The target was peptide deformylase from Histophilus somni: MALLNVLIYPDERLKTVAEPVSVFDEELQTFIDNMFETMYHEEGIGLAATQVNVHKRIITIDIEGTKENQIVLINPKILESFGETGIEEGCLSLPGLRGFVPRKETVKVKAQNRQGEEFMLDADGLLAICIQHEIDHLNGIVFADHLSPLKRQRMKEKLLKLQKQIAKNR

The starting antibody Fv, numbered sequentially along each chain, was: VH: QVQLVQSGAEVKKPGSSVKVSCKASGYTSTSSEANWVRQAPGQGLEWMGWIQPYVNMYYYNPKFKGRVTITADKSTSTAYMELSSLRSEDTAVYYCARSESRRPFRYWGQGTTVTVSS VL: DIVMTQSPDSLAVSLGERATINCRSSQSLEEVSGNNYLEWYQQKPGQPPKLLIYKASNRASGVPDRFSGSGSGTDFTLTISSLQAEDVAVYYCFHNLKTPFTFGGGTKVEIK

The predicted pose of the binder on its target:
């Protein structure tokens, strides 16, 4: 298993709309395993393939981080959503930054697992928020895009400084 | 050891609904799936759907055309199967089955007889 | 949907002799890692089904070694090498490669 390189906002590749997965082979299985490894290494609860510069509609989620309840959503579609909620969201592509994002409280999702089997998922709480966050990534949207223009610009500036500092320390 | 105990026999009128419960006791993995299988008198086995209760993932056999709803209550370790718009051909024994993780069906409930008659 | 076809519908075998049950799937049950997602279940009258074989050839815990599964792709066989009185039952093949999952029609095994 290998760690993947996580793209950092405002990298333009984060704005790419992902394409559907049509082939469910060993290469996909290896990629999904690498996504989980990367997600755990970065201490995240969710990761979208867009964030690692792979433009396929693939999401990994593990809310509790125990590896016992890994969720893979391939070609996810929200069919129904209800209610209003929100938390201070973080993202592996916006390290060290958080922002409040309004989300739907519950979602009904149709997706495929890593073998390509279709299933339904009725989610609420943190899982519902995570799913909406990760689907945004597949559509080229980061949580900063839900914030005011002023807040978004401040985050962009902080992250550009961070990227320059990381490059110098390497 | 895992044990599955289902709710008791039911007699229902056509057009009504039935909700069968299946309580698990003993160790089960959080990735375990609860499956529902029915068997009409003198007939074979028919798979109805599954739920993974920990994250509420599910799939219903399209053969039932939306009449099946499978739910779970994690706090009581109980899975439920509801079949709506009952018909006489829905008369069957309904089994729950669970895996240790995803597959195979290692544990089976005792079955619940549902009789649909006017 | 994957259709599972069992043959024969019923089988009468003398005690101590070999019983052979066939199952054919309308699509390959082999997934990319080479595993065949085919299971065999035994059901005695008035009882729930009991797992015998999973992944085509793996015997479940507590199942006597006279039961064996074989085959791959679309063609599978359950063999009872020496039929015992307690083996009188209906046997079902079942696939769980992809949803919806389906059972075969069953094979009734009786003592001749």
């Amino acid at each position: 298993m290998a760690l993947l390189n996580v793209l950092i906002y405002p990298d333009e590749r984060l704005k790419t709309v992902a394409e559907p997965v049509s082939v469910f082979d060993e290469e996909l299985q290896t990629f999904i395993d690498n996504m989980f490894e990367t997600m755990y290494h970065e201490e995240g609860i969710g990761l979208a393939a867009t964030q690692v510069n792979v433009h396929k509609r693939i999401i990994t989620i593990d809310i509790e981080g125990t590896k016992e309840n890994q969720i893979v959503l391939i070609n996810p579609k929200i069919l129904e959503s209800f209610g209003e909620t929100g938390i201070e969201e973080g993202c592996l592509s916006l390290p060290g930054l958080r922002g409040f994002v309004p989300r739907k409280e519950t979602v009904k999702v149709k997706a495929q697992n890593r073998q390509g089997e279709e299933f339904m998922l009725d989610a609420d709480g943190l899982l519902a928020i995570c799913i909406q966050h990760e689907i945004d990534h597949l559509n080229g949207i980061v949580f900063a895009d839900h914030l005011s223009p002023l807040k978004r610009q401040r985050m962009k500036e902080k992250l550009l400084k961070l990227q320059k500092q990381i490059a110098k320390n390497r | 050891q895992v044990q599955l105990v289902q709710s008791g026999a039911e007699v229902k009128k056509p057009g009504s609904s039935v909700k069968v419960s299946c309580k698990a006791s003993g160790y089960t993995s959080t990735s375990s799936e609860a499956n529902w299988v029915r068997q009409a008198p003198g007939q074979g086995l028919e798979w109805m759907g599954w739920i993974q209760p920990y994250v509420n993932m599910y799939y219903y056999n399209p053969k039932f055309k939306g009449r099946v709803t499978i739910t779970a209550d994690k706090s009581t370790s109980t899975a439920y199967m509801e079949l709506s718009s009952l018909r006489s051909e829905d008369t069957a024994v309904y089994y729950c089955a669970r895996s240790e993780s995803r597959r195979p069906f290692r544990y089976w409930g005792q079955g619940t007889t549902v009789t649909v008659s006017s | 949907d994957i259709v599972m076809t069992q043959s024969p519908d019923s089988l009468a075998v003398s005690l101590g002799e070999r019983a052979t049950i066939n199952c054919r799937s309308s699509q390959s049950l082999e997934e990319v890692s080479g595993n065949n997602y085919l299971e065999w279940y035994q059901q005695k009258p008035g009882q729930p089904p009991k797992l015998l074989i999973y992944k085509a050839s793996n015997r479940a815990s507590g199942v006597p070694d006279r039961f064996s599964g074989s085959g791959s792709g679309t063609d599978f066989t359950l063999t009872i090498s020496s039929l015992q009185a307690e083996d009188v039952a209906v046997y079902y093949c079942f696939h769980n490669l992809k949803t919806p999952f389906t059972f075969g029609g069953g094979t009734k095994v009786e003592i001749k």

All structures and binding effects here were computed rather than measured, so however reasonable they look, they remain predictions.

The first variant, heavy-chain T30L, gave a large predicted loss against the starting design, which stayed the reference. Thr30 in CDR-H1 had hydrogen-bonded to target Asn69. Leucine has no hydroxyl to make such a bond, a plausible cause, although the variant could not be placed reliably on the target to check this.

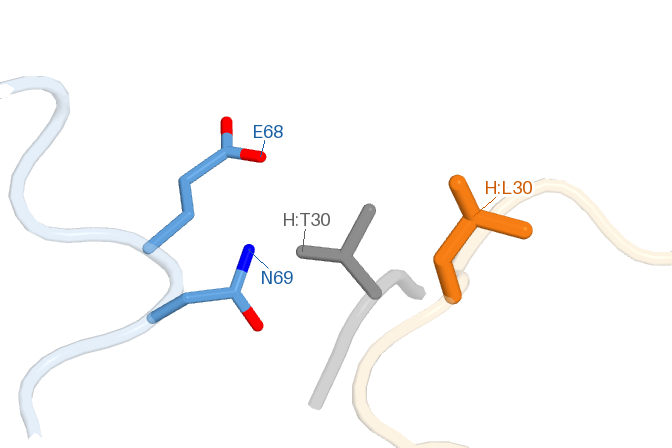
Heavy-chain T30L beside target Glu68 and Asn69, with the old side chain in gray, the new one in orange and target residues in blue. These views use one predicted model apiece and draw its polar contacts as dashes; some don't hold up in repeat predictions, and the text doesn't count them.

With light-chain N96Y, computed binding went down, and the mutation was dropped. Both side chains at this CDR-L3 position only grazed target Glu117, while heavy-chain Tyr59 gained packing against target Phe119. These contacts did not explain the loss.

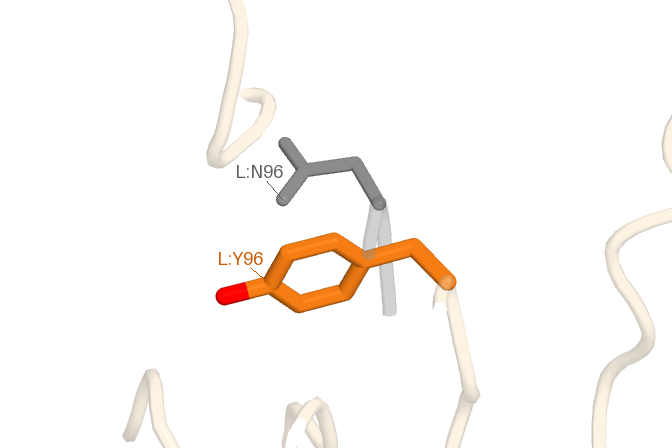
Light-chain N96Y, with no target residue near enough to be drawn.

Heavy-chain Y54L + Y59W + light-chain L97H had a negative predicted effect and was discarded. In CDR-H2, Tyr54 had hydrogen-bonded to target Glu64 and rested against both it and Asn69, while Tyr59 lay against target Glu118. Leu97 in CDR-L3 had hardly reached target Glu117. Removing the Tyr54 hydroxyl may have mattered, but with three mutations and no trustworthy model of the complex, the cause stayed open.

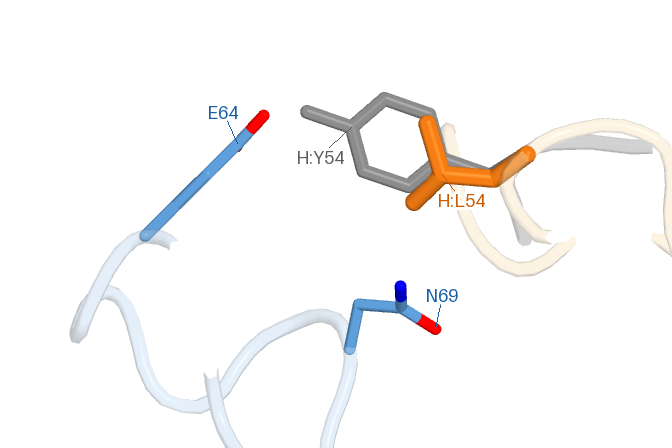
Heavy-chain Y54L with target Glu64 and Asn69.

Light-chain T99H increased predicted affinity and became the reference. Thr99 in CDR-L3 had only brushed target Glu117 and Glu118, whereas histidine hydrogen-bonded to the Glu118 backbone. The longer side chain probably brought a polar group within reach of this target strand.

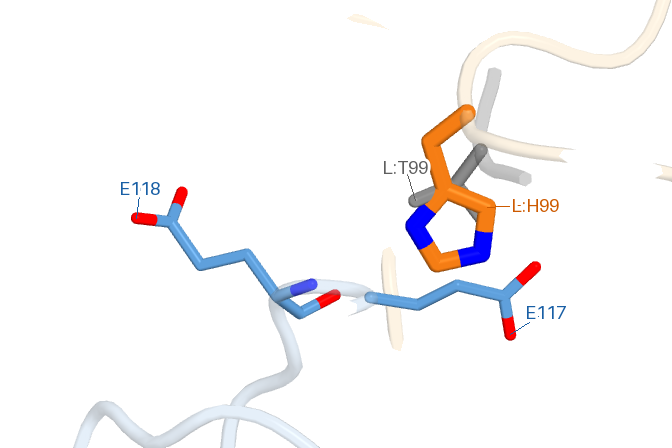
Light-chain T99H with target Glu117 and Glu118.

With light-chain F101Y, the modelled interface improved, and the mutation was kept. Phe101 in CDR-L3 had made little contact with target Glu117, but tyrosine both packed against it and hydrogen-bonded to it. The added hydroxyl, a good donor for a carboxylate, was the likely reason. Light-chain His99 also settled against Glu117. The gain came even though heavy-chain Gln52 lost its bond to target Asn69 and heavy-chain Tyr54 its packing against target Glu64, contacts that reappeared in later models.

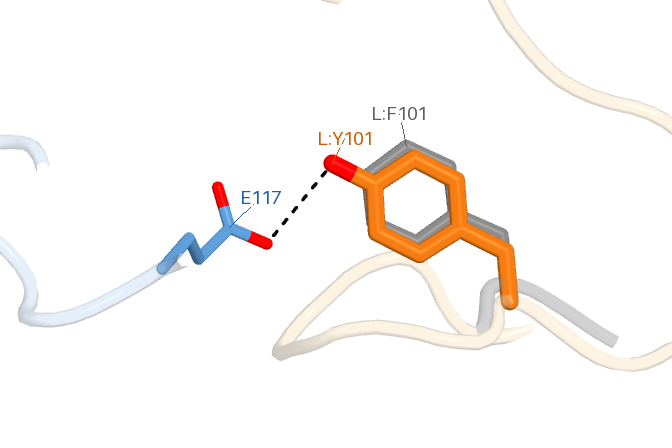
Light-chain F101Y with target Glu117.

Light-chain S33K left computed binding essentially unchanged, so the reference stood. Lysine in CDR-L1 could in principle pair with target Glu26, but like serine it only skimmed that helix residue and formed no salt bridge.

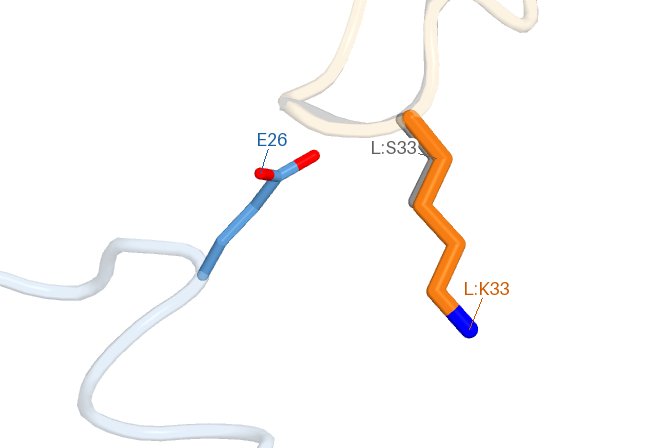
Light-chain S33K with target Glu26.

Heavy-chain V55L + F105M + R106D + light-chain L97Y produced a predicted gain, and all four mutations were carried forward. Val55 in CDR-H2 had packed against target Ile71, and the longer leucine reached Asn69 as well. Positions 105 and 106 in CDR-H3 had no lasting target contact before or after, and light-chain Tyr97 stayed at the fringe of target Glu117. Heavy-chain Arg102 lost its hydrogen bond to target Gln115. Broader packing by Leu55 was the most visible explanation, but no variant tested it alone.

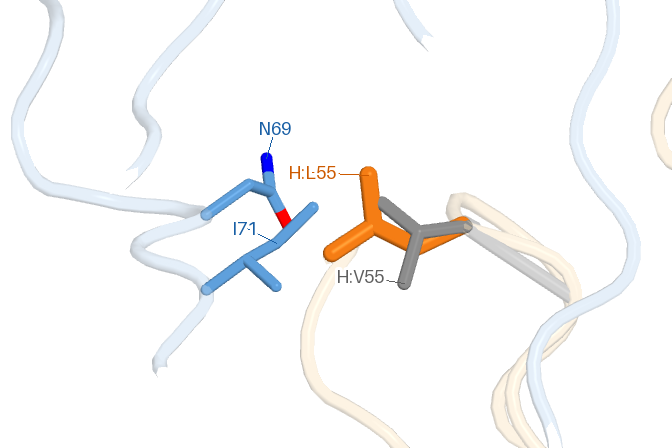
Heavy-chain V55L with target Asn69 and Ile71.

The predicted effect of heavy-chain Y54H was neutral, leaving the reference as it was. Histidine preserved the hydrogen bond to target Glu64 and the packing against Asn69, but no longer packed against Glu64. Nearby, heavy-chain Asn56 gained packing against target Asp122. A smaller polar ring apparently did this job about as well as tyrosine.

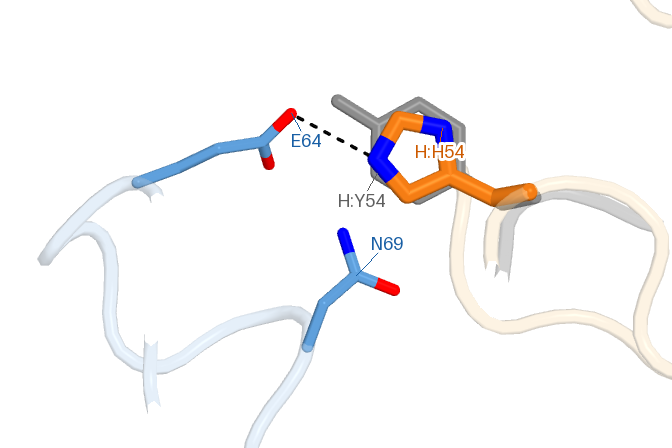
Heavy-chain Y54H with target Glu64 and Asn69.

Heavy-chain R102L decreased predicted affinity and was not kept. Arg102 in CDR-H3 had formed a salt bridge with target Glu117, while leucine found no stable partner on the target. The loss most likely reflected removing a positive charge beside that carboxylate.

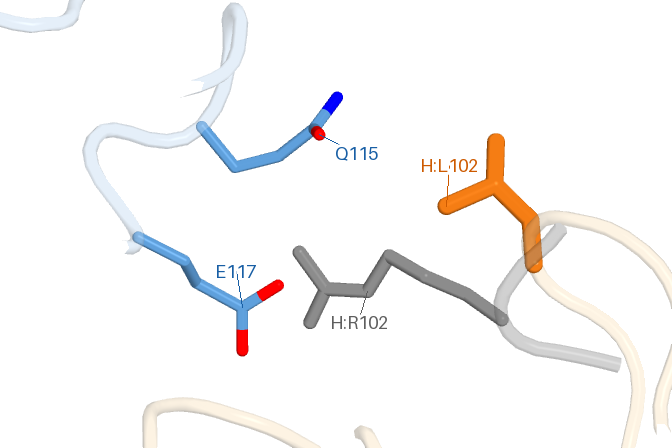
Heavy-chain R102L with target Gln115 and Glu117.

For heavy-chain Y54H + light-chain S33K + K98Q, computed binding went up, making this the reference. His54 again bonded to target Glu64 and lay against Asn69. Light-chain position 33 had no persistent target contact with either side chain, and position 98 in CDR-L3 only grazed target Glu117 before and after. The first two mutations had each been neutral alone, which hinted at K98Q or a combined effect, but the contacts did not account for the gain.

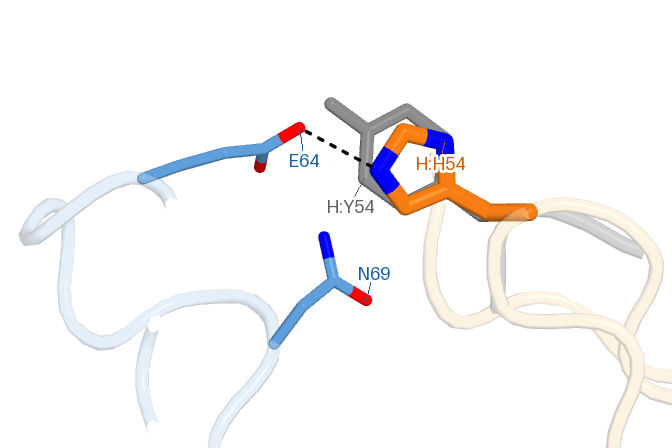
The heavy-chain Y54H mutation of this variant, with target Glu64 and Asn69.

With heavy-chain H54T + L55I + light-chain Y97K + Q98N, the modelled interface deteriorated, and the set was dropped. Thr54 lost the bond to target Glu64 and scarcely reached Asn69. Ile55 held on to target Ile71 but not Asn69, and heavy-chain Met57 lost its packing against target Leu121. Both light-chain positions remained marginal. The two beta-branched residues in CDR-H2 may have lacked the reach or shape for this patch, although their effects were not separated from the others.

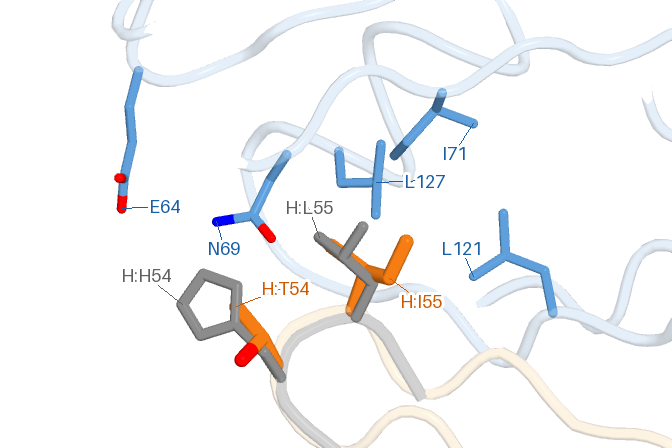
Heavy-chain H54T + L55I with target Glu64, Asn69, Ile71, Leu121 and Leu127.

Heavy-chain H54K + N56F + Y58V had a strongly negative predicted effect, and the reference was retained. Besides the His54 bond to target Glu64, these mutations put a strand-like pairing at risk. Asn56 and Tyr58 had made backbone-to-backbone hydrogen bonds with target Asp122 and Met120, respectively, and packed against those residues. Tyr58 had also hydrogen-bonded to target Lys108 and Asp122. Valine lacks tyrosine's ring and hydroxyl, and a bulky Phe56 might have disturbed the pairing. No dependable binding geometry emerged, however, so no single mutation could be blamed.

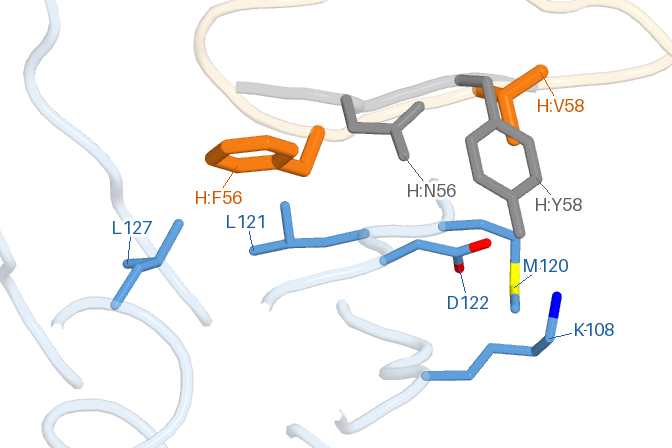
Heavy-chain N56F + Y58V laid onto the reference pose, with target Lys108, Met120, Leu121, Asp122 and Leu127.

Heavy-chain Y59F + light-chain Y97R + Y101W left predicted affinity about level and was not adopted. Phe59 packed against target Glu118 as tyrosine had, suggesting that the ring mattered more than the hydroxyl. Arg97 merely brushed target Gln115 and Glu117. Trp101 lost the packing against Glu117 but kept the hydrogen bond, presumably through its indole NH.

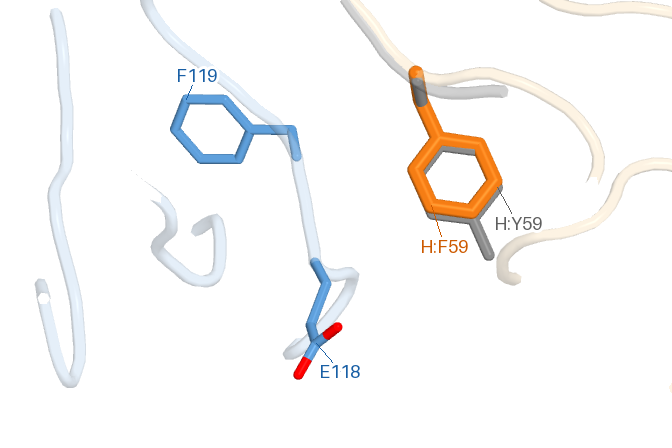
Heavy-chain Y59F with target Glu118 and Phe119.

Light-chain Y101L sent computed binding sharply down and was rejected. Tyrosine's hydrogen bond and packing with target Glu117 both vanished, and heavy-chain Trp50 lost its packing against target Phe119. Taken with the phenylalanine and tryptophan results, this suggested that position 101 benefited from both an aromatic ring and a hydrogen-bond donor.

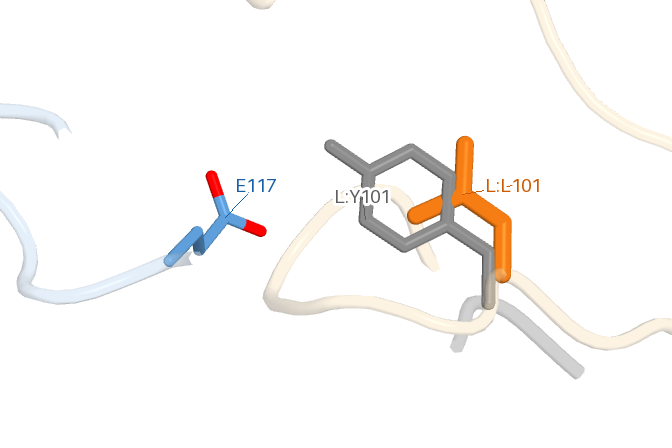
Light-chain Y101L with target Glu117.

Heavy-chain E33Y brought neither a clear predicted gain nor a loss, and was left out. Neither glutamate nor tyrosine at this CDR-H1 position engaged the target consistently, which probably explained why the change in charge and size mattered so little.

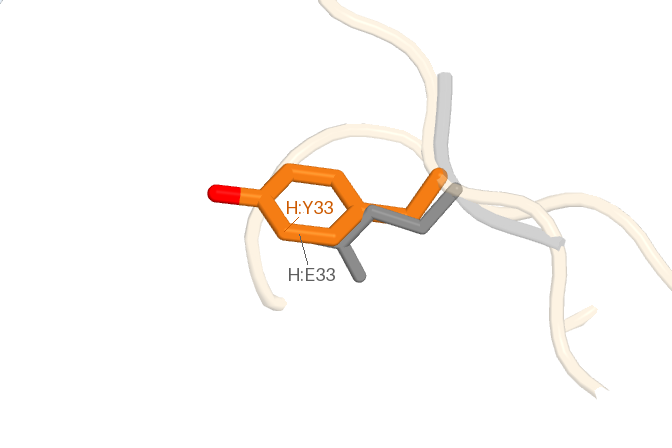
Heavy-chain E33Y, with no target residue near enough to be drawn.

The best design overall carried heavy-chain Y54H + V55L + F105M + R106D and light-chain S33K + L97Y + K98Q + T99H + F101Y. It showed a large predicted gain over the start and a confidently modelled interface. Its sequence was: VH: QVQLVQSGAEVKKPGSSVKVSCKASGYTSTSSEANWVRQAPGQGLEWMGWIQPHLNMYYYNPKFKGRVTITADKSTSTAYMELSSLRSEDTAVYYCARSESRRPMDYWGQGTTVTVSS VL: DIVMTQSPDSLAVSLGERATINCRSSQSLEEVKGNNYLEWYQQKPGQPPKLLIYKASNRASGVPDRFSGSGSGTDFTLTISSLQAEDVAVYYCFHNYQHPYTFGGGTKVEIK

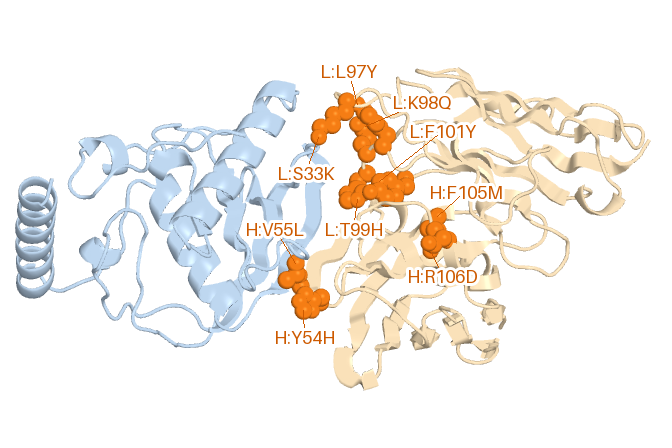
The final complex, with the target in pale blue, the binder in pale orange and the side chains that differ from the start as orange spheres.

The predictions favored a binder that gripped the target strand from Glu117 to Asp122. Around target Glu117, they preferred a positive charge at heavy-chain Arg102, an aromatic donor at light-chain 101 (tyrosine, or possibly tryptophan), and light-chain His99 reaching the Glu118 backbone. Along the strand, heavy-chain Trp50 and Met57 supplied hydrophobic cover for target Phe119, with Met57 extending to Leu121, and a ring at heavy-chain 59 lay against target Glu118. Heavy-chain Asn56 and Tyr58 provided the backbone pairing.

At the neighboring target loop, the models favored a polar ring at heavy-chain 54 for Glu64 and the polar heavy-chain Thr30 and Gln52 for Asn69, with heavy-chain Leu55 spanning target Asn69 and Ile71. They argued against replacing hydrogen-bonding or salt-bridging residues with leucine, putting tyrosine at light-chain 96, or changing several CDR-H2 contact residues to dissimilar ones at once. Adding a positive charge near a target glutamate brought no evident predicted benefit on its own when the two did not pair.